# Antibody substitutions against an Anaerococcus putative Se/S carrier protein

A cysteine flanked by glycines is the most distinctive residue of this site, on a putative Se/S carrier protein-like domain-containing protein from Anaerococcus. It lies in a glycine-rich loop that also carries two glutamates.

Target sequence: MKLVAGFDTTNDALLMENFCKNKKINGELIPVPEEFGAGCGLAFRFDDENFEKIKKILNDENISYKILKILDI

Starting antibody Fv: VH: QVQLVQSGAEVKKPGASVKVSCKASGYTSTSYWINWVRQAPRQGLEWMGMISFEDGETRYAQKFKDRVTMTRDTSTSTVYMELSSLRSEDTAVYYCARLNVVTRNGEVTDYWGQGTLVTVSS VL: DIVMTQTPLSLSVTPGQPASISCRSSESFLQRPDLIPLYWYLHKPGQPPQLLIYLLSKRASGVPDRFSGSGSGTDFTLKISRVEAEDVGVYYCMQRVQGPLTFGGGTKVEIK

All structures and binding outcomes here are computed predictions, not measurements. Numbering runs sequentially along each chain. Binder residues are marked heavy or light, and those without a chain name are the target's. Each variant is made from and compared with the template, the best design so far.

## Variant 1: light K55 and K96

Light L to K at position 55, with R to K at position 96, is predicted to impair binding. In CDR-L2, light K55 only grazes target P31, which the leucine packed against. In CDR-L3, light K96 keeps the backbone pairing with G41 but loses the hydrogen bond to the A38 backbone, so preserving charge does not preserve that bond.

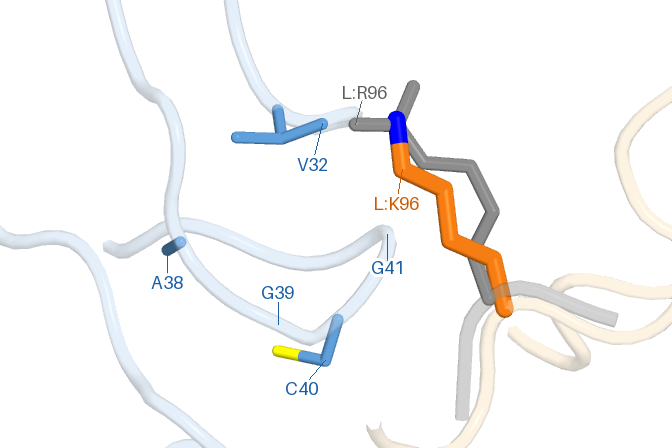
Light R to K at position 96, with the old side chain gray, the new one orange, and target V32 and A38 to G41 blue. Throughout, dashed lines are the polar contacts of just the one model drawn; the discussion ignores those that don't recur across predictions.

## Variant 2: heavy S50 and light R39

Heavy M to S at position 50 and light Y to R at position 39 leave predicted binding about the same. The small serine gives up methionine's contact with target G37, while heavy W47 gains one with A38, perhaps compensating. Light Y39 only brushed G41, and the arginine finds no steady partner. The template is unchanged.

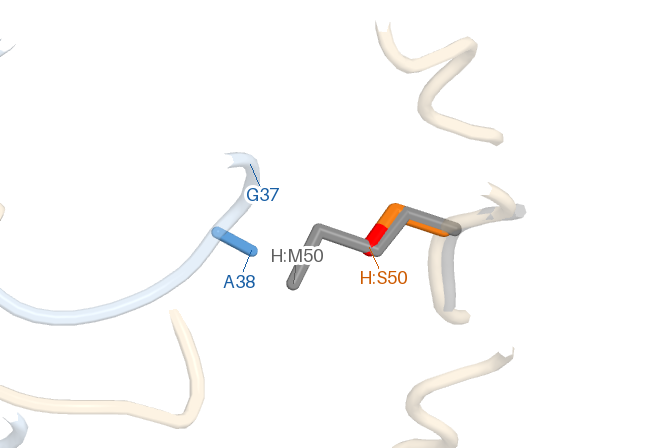
Heavy M to S at position 50, beside target G37 and A38.

## Variant 3: light N35, N37 and Y99

With light L to N at position 35, P to N at position 37 and G to Y at position 99, predicted binding is far weaker. In the template's CDR-L1, light L35 rests on target L29 and L42, and light P37 on T10 and G41. Polar amides may suit that surface poorly, but the variant cannot be placed reliably enough to tell.

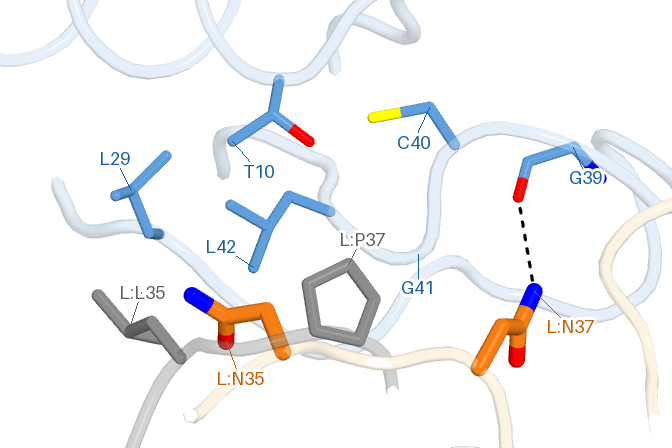
Light L to N at position 35 and P to N at position 37, near target T10, L29, G41 and L42.

## Variant 4: light L96 and Y97

Light R to L at position 96 and V to Y at position 97 make little difference to the modelled interaction. Leucine packs against target A38 instead of hydrogen bonding to it, and tyrosine adds contact with T10. The backbone pairings with G41 and T10 survive, which may explain the tolerance. Neither substitution is kept.

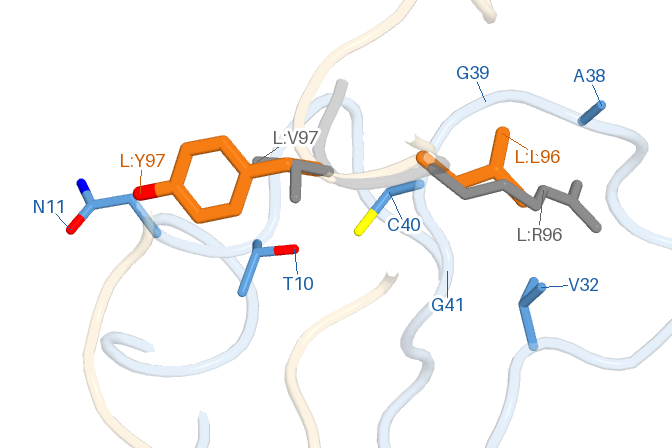
Light R to L at position 96 and V to Y at position 97, near target T10, A38 and G41.

## Variant 5: heavy F29 and light L99

Heavy S to F at position 29, with light G to L at position 99, is predicted to improve binding. Heavy S29 had no steady contact, whereas the ring lies against target E34 and E35. Light L99 turns a glancing touch on G39 into packing, and heavy R59 gains a salt bridge with D8. Either larger side chain may fill unused space, and both enter the template.

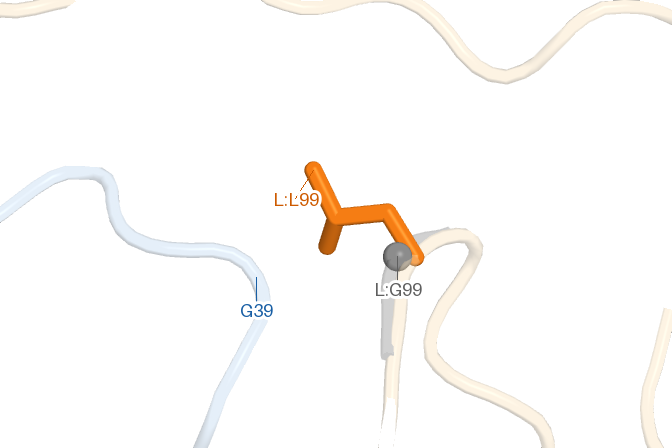
Light G to L at position 99, beside target G39.

## Variant 6: light M55 and M98

Light L to M at position 55 and Q to M at position 98 leave predicted binding essentially level. Light M55 covers target P31 as leucine did, and light M98 settles on T9, which glutamine only skimmed. Packing around E34 is both gained and lost. The template stays.

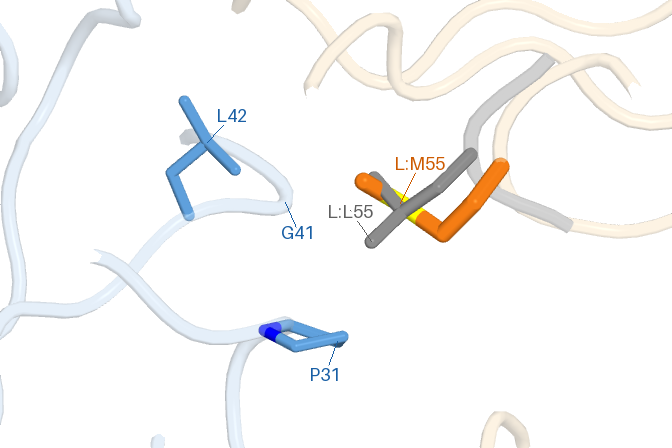
Light L to M at position 55, near target P31, G41 and L42.

## Variant 7: heavy F32, light D30 and L36

With heavy Y to F at position 32, light L to D at position 30 and light I to L at position 36, the modelled interaction gets stronger. Lacking the hydroxyl, heavy F32 packs against target E34, which tyrosine hardly reached. Neither new light residue makes steady contact, though neighbouring light P37 gains packing on G41, so an indirect contribution is possible. All three are carried forward.

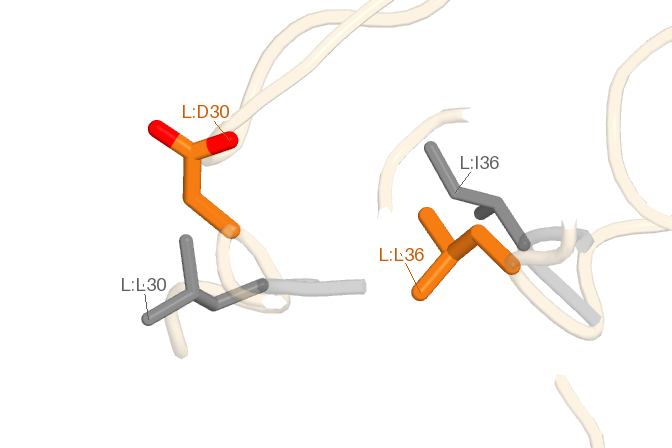
Light L to D at position 30 and I to L at position 36, with no target residue close enough to draw.

## Variant 8: light M35 and L37

Light L to M at position 35 and P to L at position 37 are predicted to impair binding severely. Methionine keeps target L29 and L42 and adds I30 and P31, while leucine retains proline's contacts with G41 and L42. These local contacts do not explain the drop. Removing the rigid proline may alter how the antibody sits, as light R96 loses its bond to A38.

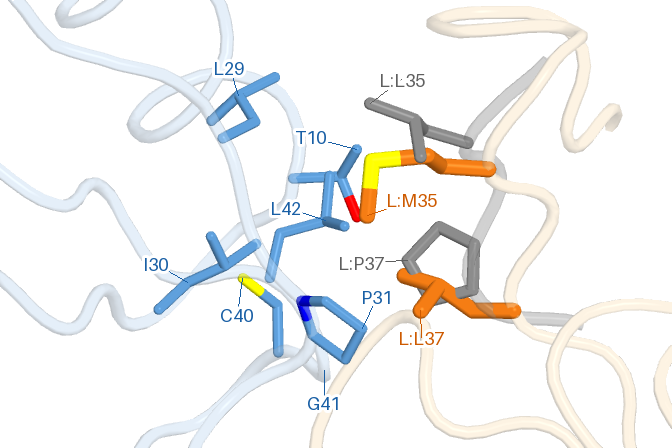
Light L to M at position 35 and P to L at position 37, near target L29 to P31, G41 and L42.

## Variant 9: heavy W29 and D98

A variant with heavy F to W at position 29 and R to D at position 98 is predicted to bind far worse. No dependable bound structure emerges. In the template, heavy F29 touches target E34 and E35, and heavy R98 forms a salt bridge with E34. Aspartate would probably repel that glutamate, although the bulkier tryptophan may also contribute.

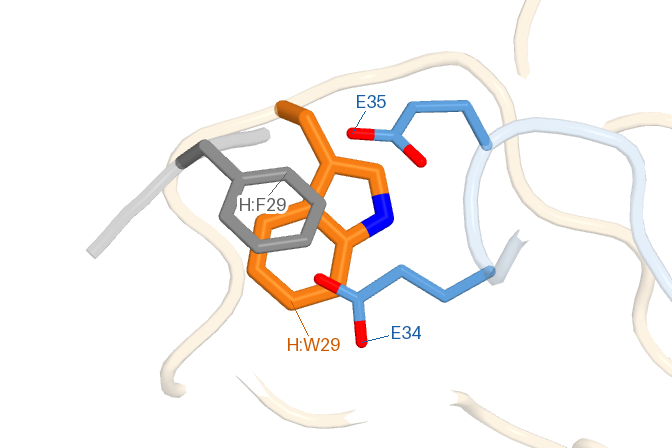
Heavy F to W at position 29, beside target E34 and E35.

## Variant 10: light N35 and P101

After light L to N at position 35 and L to P at position 101, the modelled interaction gets much weaker. Light N35 still meets target L29 but loses L42, and the proline gives up a faint contact with G39. Poorer hydrophobic cover is a plausible cause, as is proline's constraint on the CDR-L3 backbone.

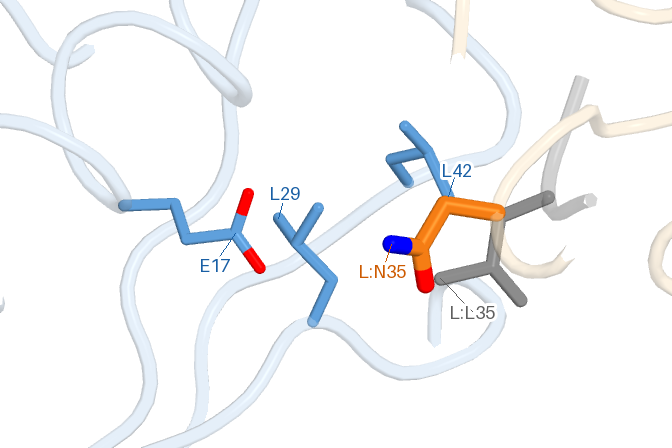
Light L to N at position 35, near target E17, L29 and L42.

## Variant 11: heavy Q33 and light Y99

Heavy W to Q at position 33, with light L to Y at position 99, makes predicted binding far weaker. Heavy W33 spans target E35, F36 and G37 and hydrogen bonds to the E35 backbone, whereas glutamine retains only G37. Light Y99 adds hydrogen bonds to the G37 and G39 backbones, which apparently cannot replace the broad indole ring.

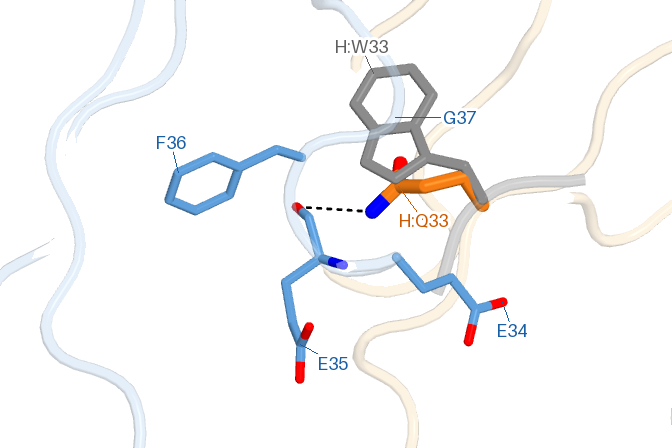
Heavy W to Q at position 33, beside target E34 to G37.

## Variant 12: heavy K109 and light Y96

With heavy T to K at position 109 and light R to Y at position 96, the Fv is predicted to bind worse. Heavy position 109 has no steady contact either way. Light Y96 keeps arginine's contacts and adds target V32 and G39. However, heavy R59 loses its salt bridge to D8 and light L35 leaves L42, suggesting that the ring fits at a cost elsewhere.

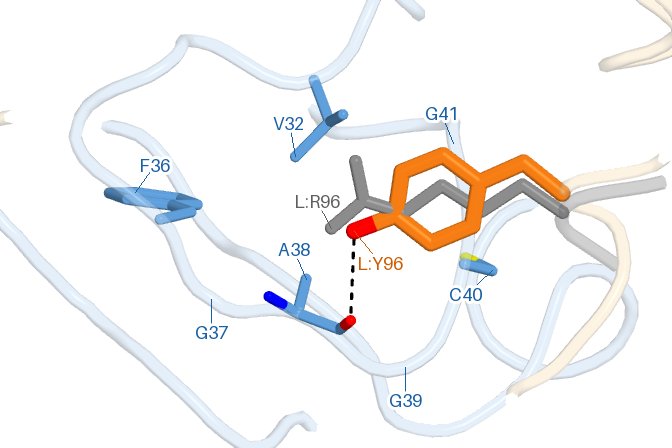
Light R to Y at position 96, near target V32 and F36 to G41.

## Variant 13: heavy K31 and Q100

Heavy S to K at position 31 and N to Q at position 100 give a variant predicted to bind more tightly. One methylene longer than asparagine, heavy Q100 in CDR-H3 keeps the hydrogen bond to the target V32 backbone, adds one to the G41 backbone and lies against P31. Heavy K31 touches E35 as serine did, and its charge may suit this acidic stretch. Both join the template.

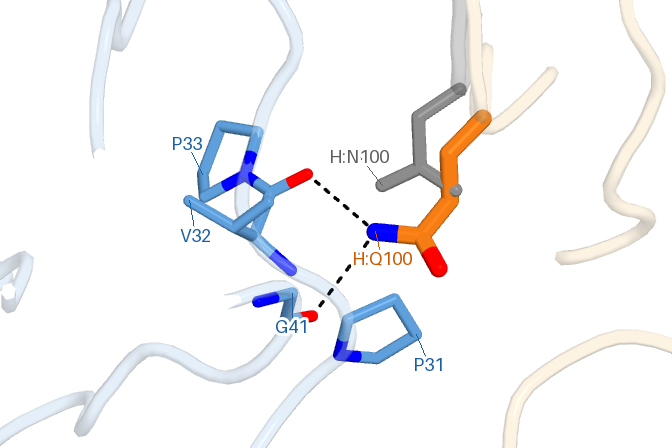
Heavy N to Q at position 100, near target P31, V32, P33 and G41.

## Variant 14: heavy N100 and light Y96

Reverting heavy Q to N at position 100, alongside light R to Y at position 96, is predicted to impair binding. The shorter amide loses target P31 and its hydrogen bonds to V32 and G41, supporting the idea that reach matters. Tyrosine again broadens local packing while contacts with D8 and L42 are lost elsewhere, so either substitution could be responsible.

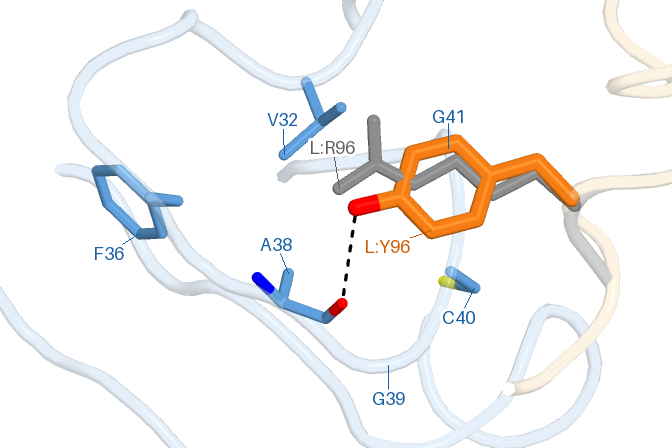
Light R to Y at position 96, beside target V32, F36 and A38 to G41.

## Variant 15: light N35, L37 and Y99

Light L to N at position 35, P to L at position 37 and L to Y at position 99 greatly weaken the modelled interaction. Light L37 still meets target G41 and L42, but light N35 and Y99 lose steady contact. The antibody shifts on the target, and heavy W33 loses its hydrogen bonds to E34 and E35, so the disturbance extends to the other chain.

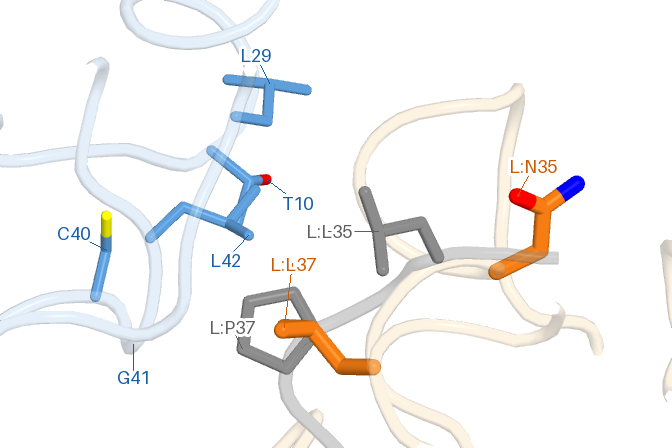
Light L to N at position 35 and P to L at position 37, near target T10, L29 and C40 to L42.

## Variant 16: heavy H33 and light Y97

With heavy W to H at position 33 and light V to Y at position 97, predicted binding is weaker. Histidine keeps packing on target F36 and G37 and hydrogen bonds to the loop backbone, but loses E35. Light Y97 adds contacts with T10 and N11. The smaller histidine ring seems only a partial substitute for tryptophan.

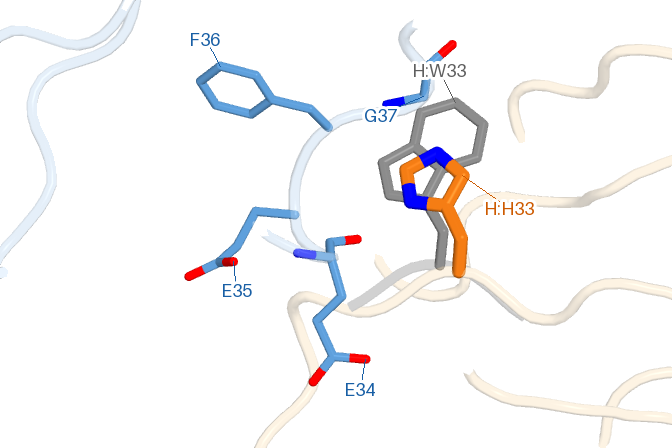
Heavy W to H at position 33, beside target E34 to G37.

## Variant 17: heavy Q33 and light F55

Heavy W to Q at position 33 and light L to F at position 55 yield a variant predicted to bind much more weakly. Light F55 preserves leucine's contacts with target P31 and L42. Heavy Q33 loses E34, E35 and F36, and heavy Q100 lets go of P31 and G41. The missing tryptophan is the likelier cause.

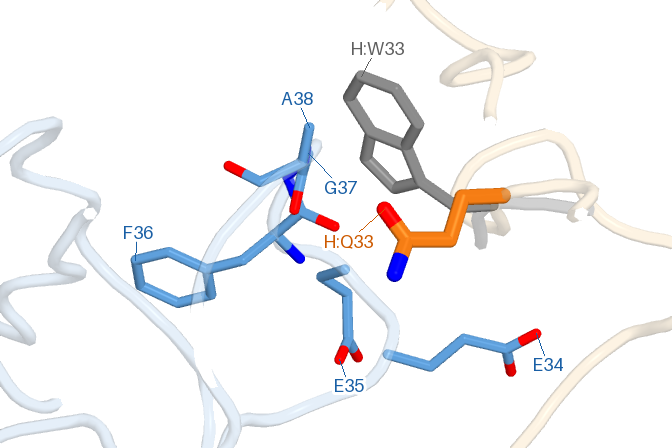
Heavy W to Q at position 33, near target E34 to A38.

## Variant 18: light V35 and F39

Light L to V at position 35, with Y to F at position 39, is predicted to impair binding sharply. Valine still touches target L29 and L42, and phenylalanine loses only a slight contact with G41, so local contacts explain little. Heavy W33 and Q100 lose hydrogen bonds to E34 and G41 respectively, perhaps because the antibody seats differently.

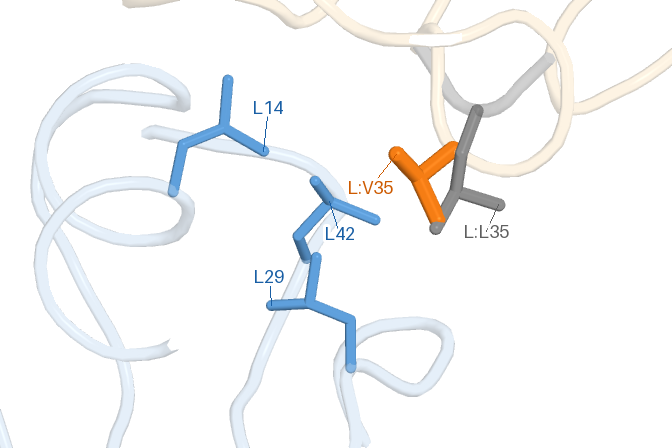
Light L to V at position 35, near target L14, L29 and L42.

## The resulting design and what the target favors

Variant 13 is the best overall and is predicted to bind far better than the starting Fv. It accumulates heavy F29, K31, F32 and Q100 with light D30, L36 and L99.

Final sequence: VH: QVQLVQSGAEVKKPGASVKVSCKASGYTFTKFWINWVRQAPRQGLEWMGMISFEDGETRYAQKFKDRVTMTRDTSTSTVYMELSSLRSEDTAVYYCARLQVVTRNGEVTDYWGQGTLVTVSS VL: DIVMTQTPLSLSVTPGQPASISCRSSESFDQRPDLLPLYWYLHKPGQPPQLLIYLLSKRASGVPDRFSGSGSGTDFTLKISRVEAEDVGVYYCMQRVQLPLTFGGGTKVEIK

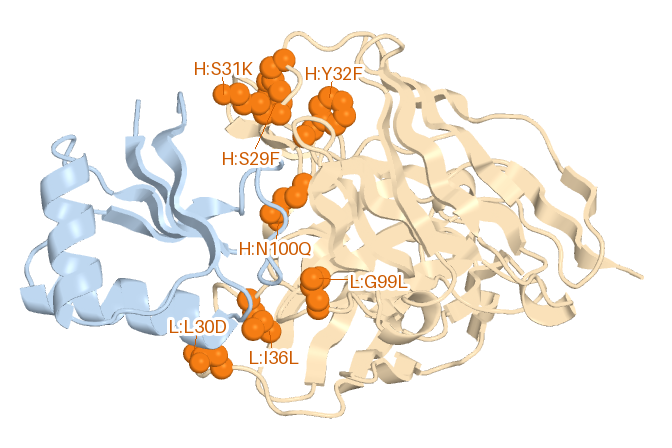
The whole final complex, with the target pale blue, the binder pale orange and side chains that differ from the start as orange spheres.

The predictions favor a binder that covers the target loop and hydrogen bonds to its backbone. Around target E34 to G37, that means tryptophan at heavy 33, phenylalanines at heavy 29 and 32, and positive side chains at heavy 31 and 98. Glutamine at heavy 100 bridges the V32 and G41 backbones, and leucine at light 99 covers G39. Near target L29, G41 and L42, the preference is for leucine at light 35 and proline at light 37. Because substitutions come in groups, each individual preference is an inference.

Methionine at light 55 or 98 and leucine at light 96 appear tolerated. The predictions argue against shrinking heavy W33, placing an acid opposite target E34, or putting lysine or tyrosine at light 96. Above all, they favor keeping light L35: every variant that replaces it, even with another hydrophobic side chain, is predicted to bind far worse.